Target, the superinfection exclusion protein of Alkanindiges hydrocarboniclasticus: MTGSKPDNNTAINNQAGNFKNPLRVWWIPQFPMDEPFYVAVNTVEEGRLIMDTLAKYDIFQFENRIKPDYSNAGGLEEFEDGEWHEWQNEEGDTIDDLLRAEAGV

Starting binder, a nanobody: QVQLVESGGGLVQAGGSLRLSCAASGNIYDYSIVGWYRQTPGSQRELVATILLKRGSSAGNTNYVDSVKGRFTISGDNAKNTVYLQMSSLKPEDTAVYYCNLLDIGGSGSKMEKYWGQGTQVTVSS

A model of the two together, with the target as the first chain:
């Protein structure tokens, strides 16, 4: 299937009148797939929940022989200046950095 | 257009080691996935390992197929546009042509740009 996804690049205005850049999760559930599954999210916490859920579902599918292996990737993107880029917090940490710190590894 | 060049293949005895390199000519995007794949005659190309290459100081996520876990290590050097596959405890069933693959993440759309190298032969004798 080769369809265009809805564009979610519009800045989101918060209650304080400040703009937030759009966020989305990208997810490749199984290599060599090269068209990611995208999920628009409103917050970094929503992105973390979506990524965790997708990872758990990939494991579930592998363990129940729905898919042949467990070879996925994903991340969080922020839309800025007409393009999607890897999201980073003010310290330069990515979502992967935050997940690694929380896991203690 | 990005070009990928694999090197480091060769003939090695079972139990031996090799390090494969994948040098990229245009890996100027910081957010990409590099994978090593292998193929034997008459079979489909199969995944061996992947690494997510990112801007900044954090290590990227890696993935390995079960048959190589604990024996192979994928690593990257974004500054040199090079990815390595360190192969240890090699077995005859690891004999294959090894290819590197680049997926360029980001941009304005939903399709990743995809590039393949020419492959390098690894032959493991018993």
């Amino acid at each position: 299937m080769t369809g265009s996804k809805p564009d979610n690049n519009t800045a989101i205005n918060n209650q304080a009148g400040n703009f937030k850049n759009p966020l989305r999760v990208w997810w490749i559930p199984q290599f060599p797939m090269d068209e990611p599954f995208y999920v628009a999210v409103n917050t970094v916490e929503e992105g973390r929940l979506i990524m965790d859920t997708l990872a758990k579902y990939d494991i579930f599918q592998f363990e129940n022989r729905i898919k042949p292996d467990y070879s996925n990737a994903g991340g969080l993107e922020e839309f800025e200046d007409g393009e999607w880029h890897e999201w980073q917090n003010e310290e330069g940490d990515t979502i992967d950095d935050l997940l690694r710190a929380e896991a203690g590894v | 257009q990005v070009q990928l060049v694999e090197s480091g293949g060769g003939l090695v005895q079972a139990g031996g080691s090799l390090r494969l390199s994948c040098a990229a000519s245009g890996n100027i995007y910081d957010y990409s996935i590099v994978g090593w794949y292998r193929q034997t005659p008459g079979s489909q190309r199969e995944l061996v390992a992947t690494i997510l290459l990112k801007r900044g100081s954090s290590a990227g996520n890696t993935n390995y197929v079960d048959s190589v876990k604990g024996r192979f290590t994928i690593s990257g050097d974004n500054a040199k546009n090079t990815v390595y596959l360190q192969m240890s405890s090699l077995k005859p069933e690891d004999t294959a042509v090894y290819y590197c693959n680049l997926l360029d993440i980001g941009g304005s759309g939903s399709k990743m740009e995809k590039y393949w190298g020419q492959g390098t032969q690894v032959t493991v004798s018993s």

The target site centres on the aromatic residues W26 and F31, bordered by R24, Y38 and the acidic D34, E77, E86, D96 and D97. The binder's CDR loops gather around W26, while framework residues help cover F31. Numbering is sequential along each chain, not by an antibody scheme.

All structures and effects on binding are computed, not measured. Each trial is compared with the baseline, the best design so far, and its replacements are discarded unless it becomes the new baseline.

## Trial 1

What does L52Y/S58L/G107V do to the starting binder?

It is expected to hurt. CDR2's L52 lies against target W26, and CDR3's G107 forms a backbone hydrogen bond with target W84. Larger side chains may crowd either spot, but the variant has no reliable pose to confirm this.

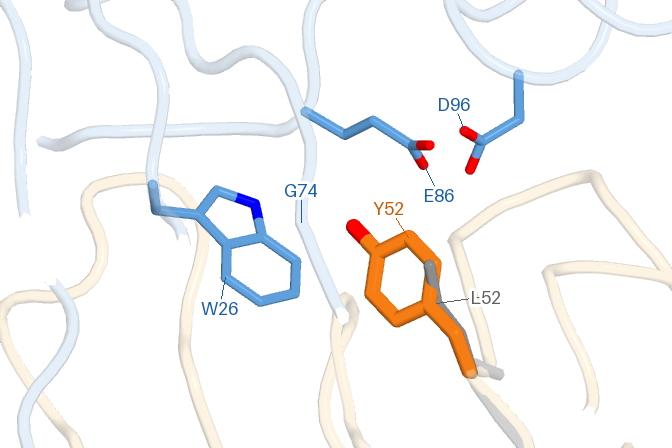
L52Y overlaid on the baseline pose near target W26 and E86, with the old side chain gray, the new orange and target residues blue. Each close-up shows one of several predicted models, with close polar atoms joined by dashes; the discussion ignores those that don't recur across predictions.

## Trial 2

How does I33F/L52W/L103V fare?

Affinity is expected to fall. All three original side chains touch target W26 or F31. Enlarging two and shortening the third may spoil that fit despite keeping it hydrophobic, though the new contacts are uncertain.

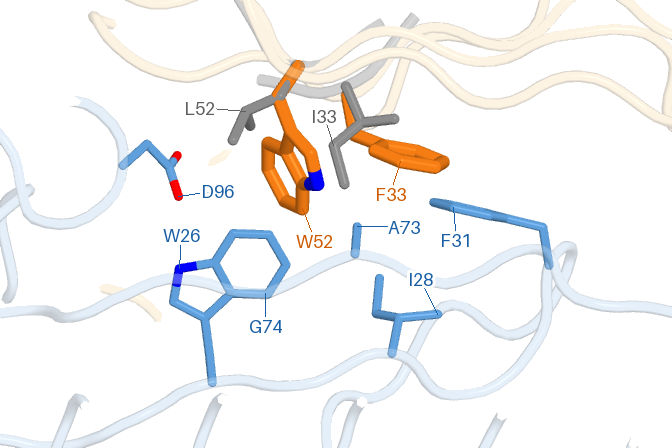
I33F/L52W overlaid on the baseline pose near target W26 and F31.

## Trial 3

Does R55K/G109H/K114R help or hurt?

It is expected to hurt. In the baseline's CDR3, the G109 backbone hydrogen-bonds to target R24, and K114 forms a salt bridge with target D34. Positions 55 and 114 stay positive, suggesting a problem of shape, but no dependable pose emerges.

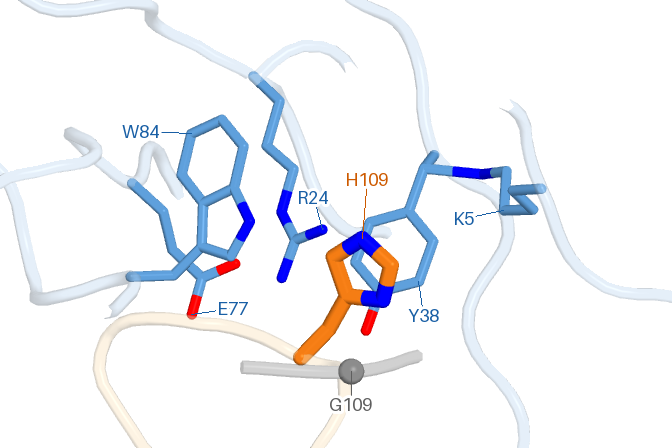
G109H overlaid on the baseline pose near target R24 and Y38.

## Trial 4

What follows from I33V/G106R/G107S?

The set is expected to reduce affinity. Valine trims a CDR1 contact with target W26 and F31, and replacing two glycines near target W84 may restrict CDR3. With the pose unresolved, neither explanation is established.

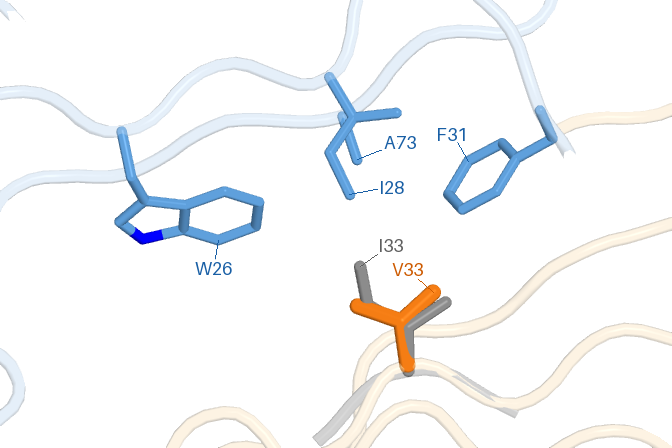
I33V overlaid on the baseline pose near target W26 and F31.

## Trial 5

And I33V/T50R/S58P?

These replacements are expected to hurt. CDR2's T50 rests on target F31, where a long, charged arginine could be hard to accommodate. The variant cannot be placed reliably, and the valine or proline may also contribute.

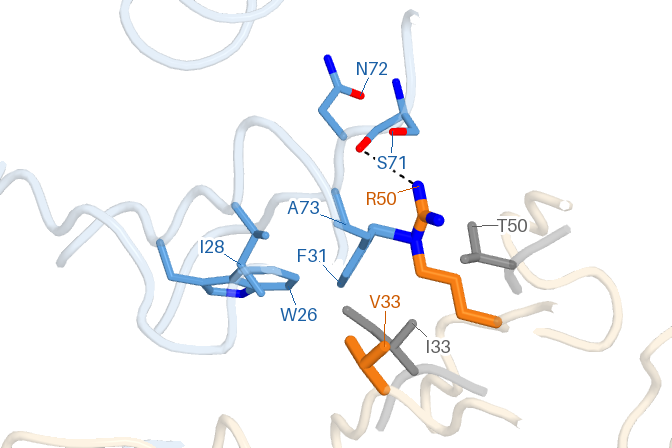
I33V/T50R beside target W26, F31 and S71.

## Trial 6

What is the effect of I33W/S57G/S58G?

Reduced affinity is expected. Neither CDR2 serine holds a steady target contact, but glycines could loosen the loop, while tryptophan could crowd target W26 and F31. No trustworthy pose separates these possibilities.

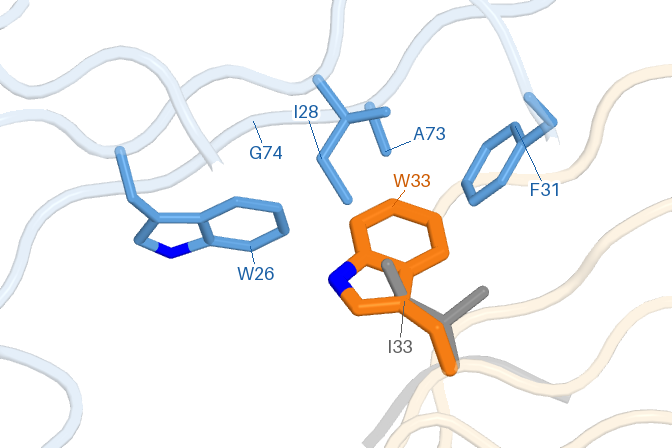
I33W overlaid on the baseline pose near target W26 and F31.

## Trial 7

How does Y31R/L103F/S110F compare with the baseline?

It is expected to hurt. CDR1 gives up a tyrosine that hydrogen-bonds to target W26, and CDR3 gains rings where it meets target F31 and Y38. Lost bonding or crowding is plausible, although the new arrangement is unresolved.

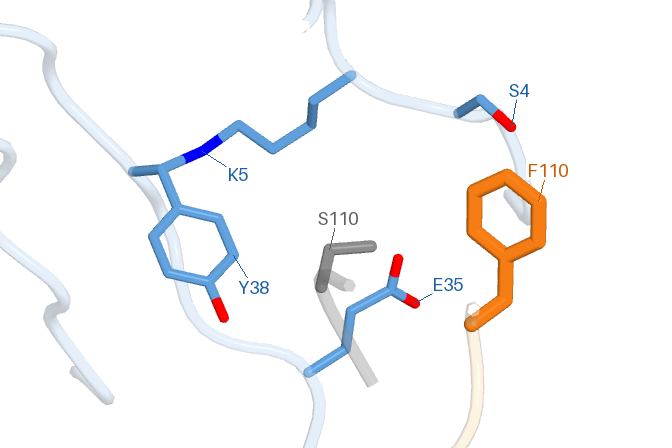
S110F overlaid on the baseline pose near target E35 and Y38.

## Trial 8

What does N101V/G109S/S110N do?

This CDR3 set is expected to enhance affinity and becomes the baseline. N101 has no stable contact, whereas V101 meets target F31, plausibly extending the hydrophobic cover of that ring. S109 loses glycine's backbone hydrogen bond to target R24, but N110 bonds to that arginine and retains the contacts with target Y38.

Elsewhere, framework Y37 gains a hydrogen bond to the target's F31 backbone, framework N63 loses its bond to target N72, and binder K54 trades salt bridges with target E86 and D96 for one with D97. No single replacement can take the credit.

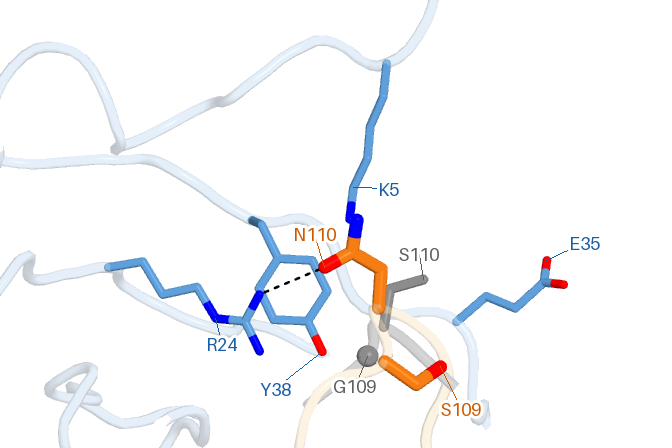
G109S/S110N beside target R24 and Y38.

## Trial 9

Does G106N alone make a difference?

Affinity is expected to stay about the same, so glycine remains. Its backbone hydrogen bond to target E77 gives way to asparagine's glancing contacts with target E77, W84, H85 and E86. Binder Y31 and N110 also lose interactions, so the contacts do not explain the neutral result.

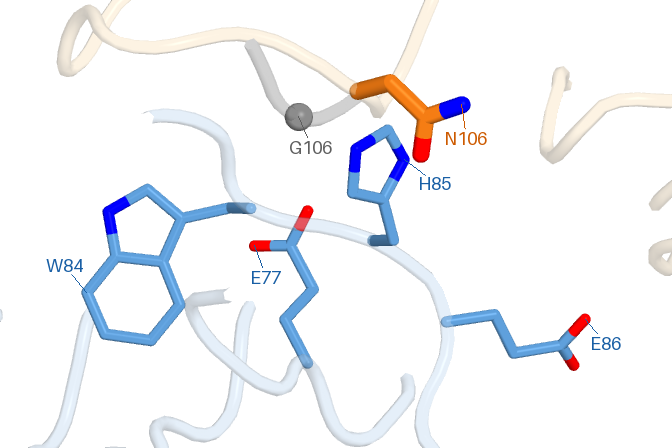
G106N beside target E77, W84, H85 and E86.

## Trial 10

How does K54H in CDR2 fare?

It is expected to help, and joins the baseline. Lysine forms a salt bridge with target D97 but sits near the positive target R100. Histidine hydrogen-bonds to target E86 and lies against E86, T94 and D96. A shorter, mostly neutral side chain may serve this acidic patch while avoiding repulsion from the arginine.

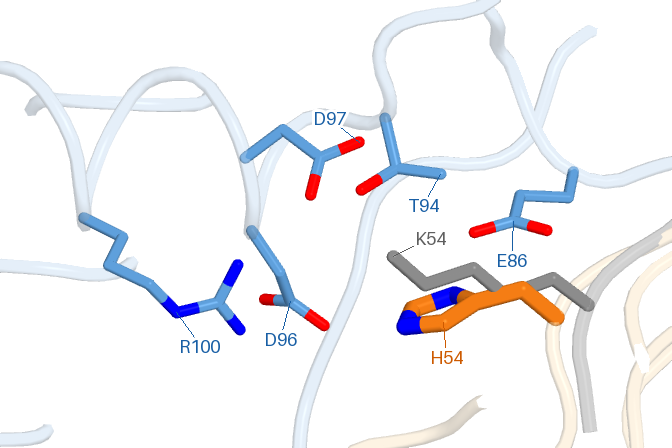
K54H among target E86, T94, D96, D97 and R100.

## Trial 11

What comes of I33V/L103M/G106D?

A large drop in affinity is expected. Binder I33 and L103 both cover target F31, so altering them together may loosen the core, while aspartate brings negative charge near target E77. These remain inferences, as no reliable pose is found.

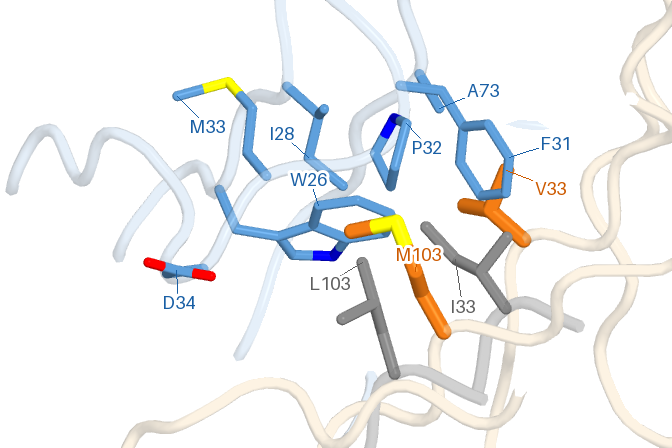
I33V/L103M beside target W26, F31, P32 and D34.

## Trial 12

Does L52V/I105M/M112R help or hurt?

It is expected to hurt badly. All three original residues touch target W26, and M112 also reaches target D34 and P36. Reshaping this nonpolar cluster and adding a charge probably disrupts it, though the variant's placement is uncertain.

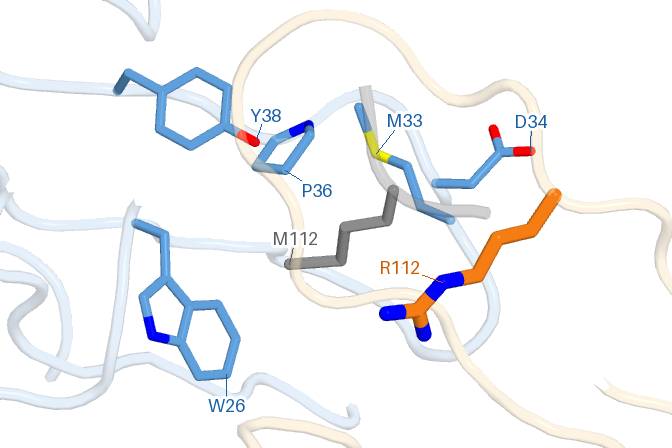
M112R overlaid on the baseline pose near target W26, D34 and P36.

## Trial 13

What about I33Y/H54K/N110S?

The combination is expected to reduce affinity sharply. It undoes the histidine favored in trial 10 and puts a bulky ring beside target W26 and F31, while the outgoing N110 only brushes the target. The pose is unresolved, and the effects cannot be separated here.

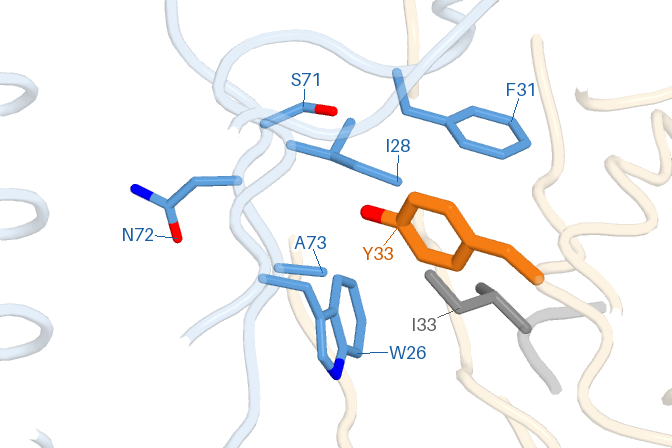
I33Y beside target W26, I28 and F31.

## Trial 14

What does N110S do by itself?

It is expected to enhance affinity and is carried forward. In this baseline, asparagine only grazes target R24 and its surroundings, whereas serine hydrogen-bonds to R24. The smaller side chain may fit better, even though binder N61 and K111 lose polar contacts. This suggests that trial 13's loss comes from its other replacements.

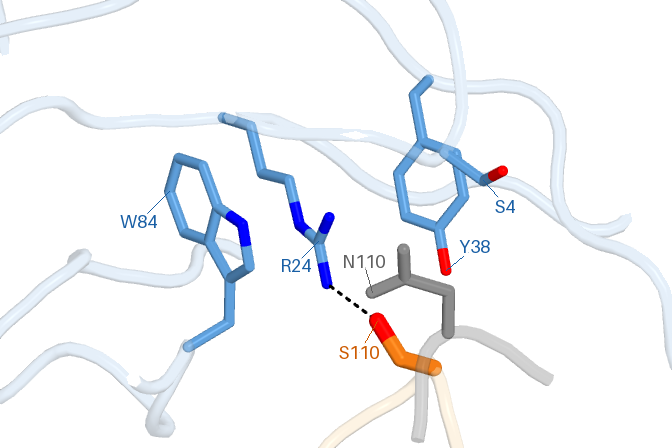
N110S near target R24 and Y38, with the old binder overlaid on the new pose.

## Trial 15

How does K114V in CDR3 fare?

It is expected to hurt. Lysine and valine both lie against target P32 and D34, so the contacts do not explain the difference. Losing a positive charge near that aspartate is one possibility.

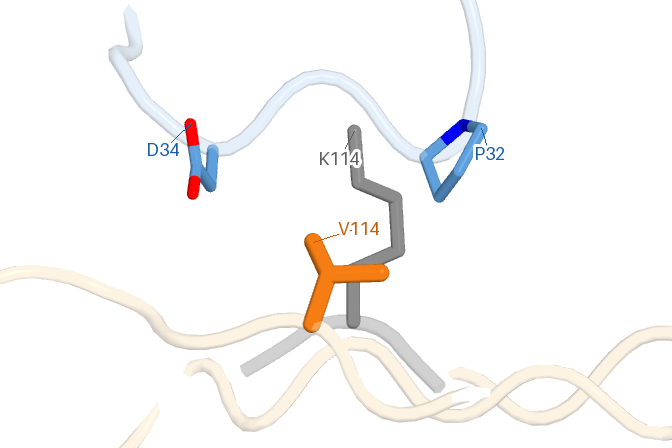
K114V beside target P32 and D34.

## Trial 16

What is the effect of G56T/G106E/S109P?

Affinity is expected to fall steeply. Neither glycine has a stable contact, but binder S109 now hydrogen-bonds to target R24, Y38 and E77. Proline has neither a hydroxyl nor a backbone NH and would probably break this network, although no dependable pose shows it.

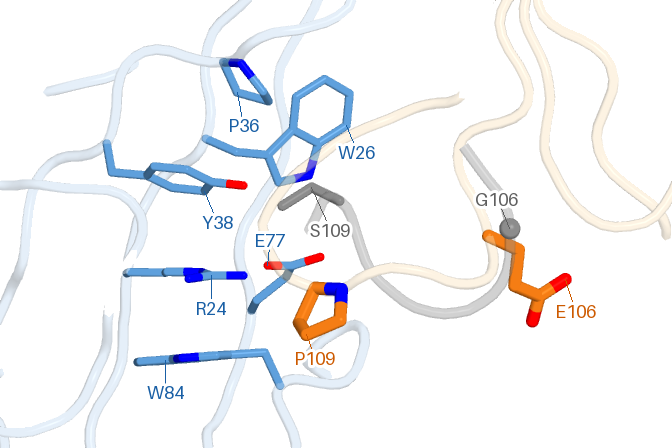
G106E/S109P overlaid on the baseline pose near target R24, Y38 and E77.

## Trial 17

What follows from G106S/S108G/K114V?

Together they are expected to help, giving a new baseline. Position 106 still has no steady contact, G108 loses serine's hydrogen bond to the target's W84 backbone, and V114 stays against target P32 and D34. Binder S109 gains packing against target Y38. Since K114V alone is expected to hurt, moving the glycine may let CDR3 settle differently, but neither of the other replacements is tested separately.

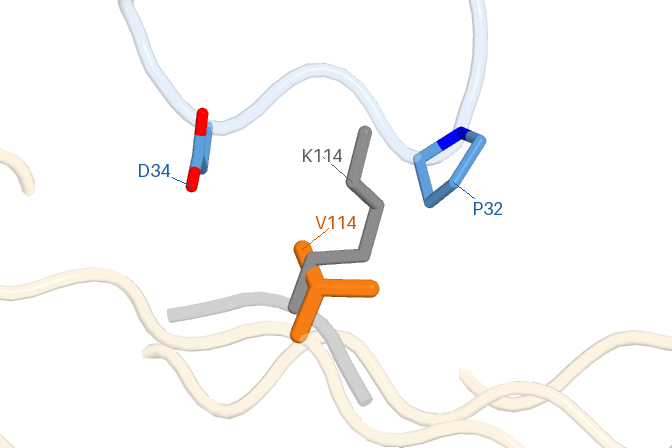
K114V beside target P32 and D34.

## Trial 18

How does H54R/V101N/S109P compare with the baseline?

It is expected to reduce affinity greatly. N101 loses valine's contacts with target F31 and P32, and framework Y37 also lets go of F31. P109 touches target W26, P36 and E77 but lacks serine's hydrogen bonds. R54 gains salt bridges with target E86 and D96, which apparently cannot compensate.

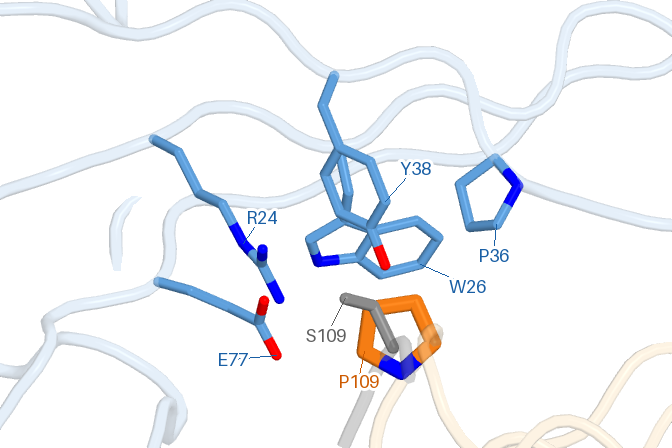
S109P among target R24, W26, P36, Y38 and E77.

## The resulting design

The best design comes from trial 17. It carries K54H/N101V/G106S/S108G/G109S/K114V and is predicted to bind far better than the start.

Its sequence: QVQLVESGGGLVQAGGSLRLSCAASGNIYDYSIVGWYRQTPGSQRELVATILLHRGSSAGNTNYVDSVKGRFTISGDNAKNTVYLQMSSLKPEDTAVYYCVLLDISGGSSKMEVYWGQGTQVTVSS

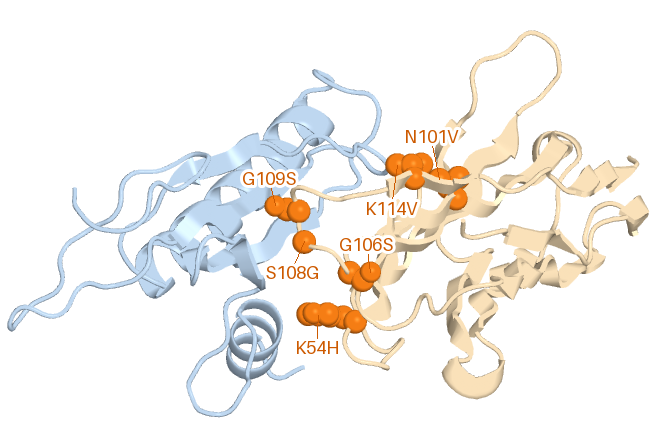
The whole final complex, with the target pale blue, the binder pale orange and side chains that differ from the start as orange spheres.

## What this target wants

The predictions favor a close, largely hydrophobic fit around two target rings. Binder I33, Y37, L47, T50, V101 and L103 surround target F31, while binder I105 and M112 cover target W26. At the edges they favor compact hydrogen-bonding side chains: histidine at binder position 54 for target E86, serine at 109 for target R24, Y38 and E77, and serine over asparagine at 110. Valine at binder position 114 is favored only alongside G106S/S108G.

The predictions disfavor sets that put larger aromatics at binder positions 33 or 52, arginine at 50 or 112, or proline at 109, although none of these is tested alone. They also suggest that extra salt bridges to the target's acidic rim are no substitute for core packing and well-placed hydrogen bonds.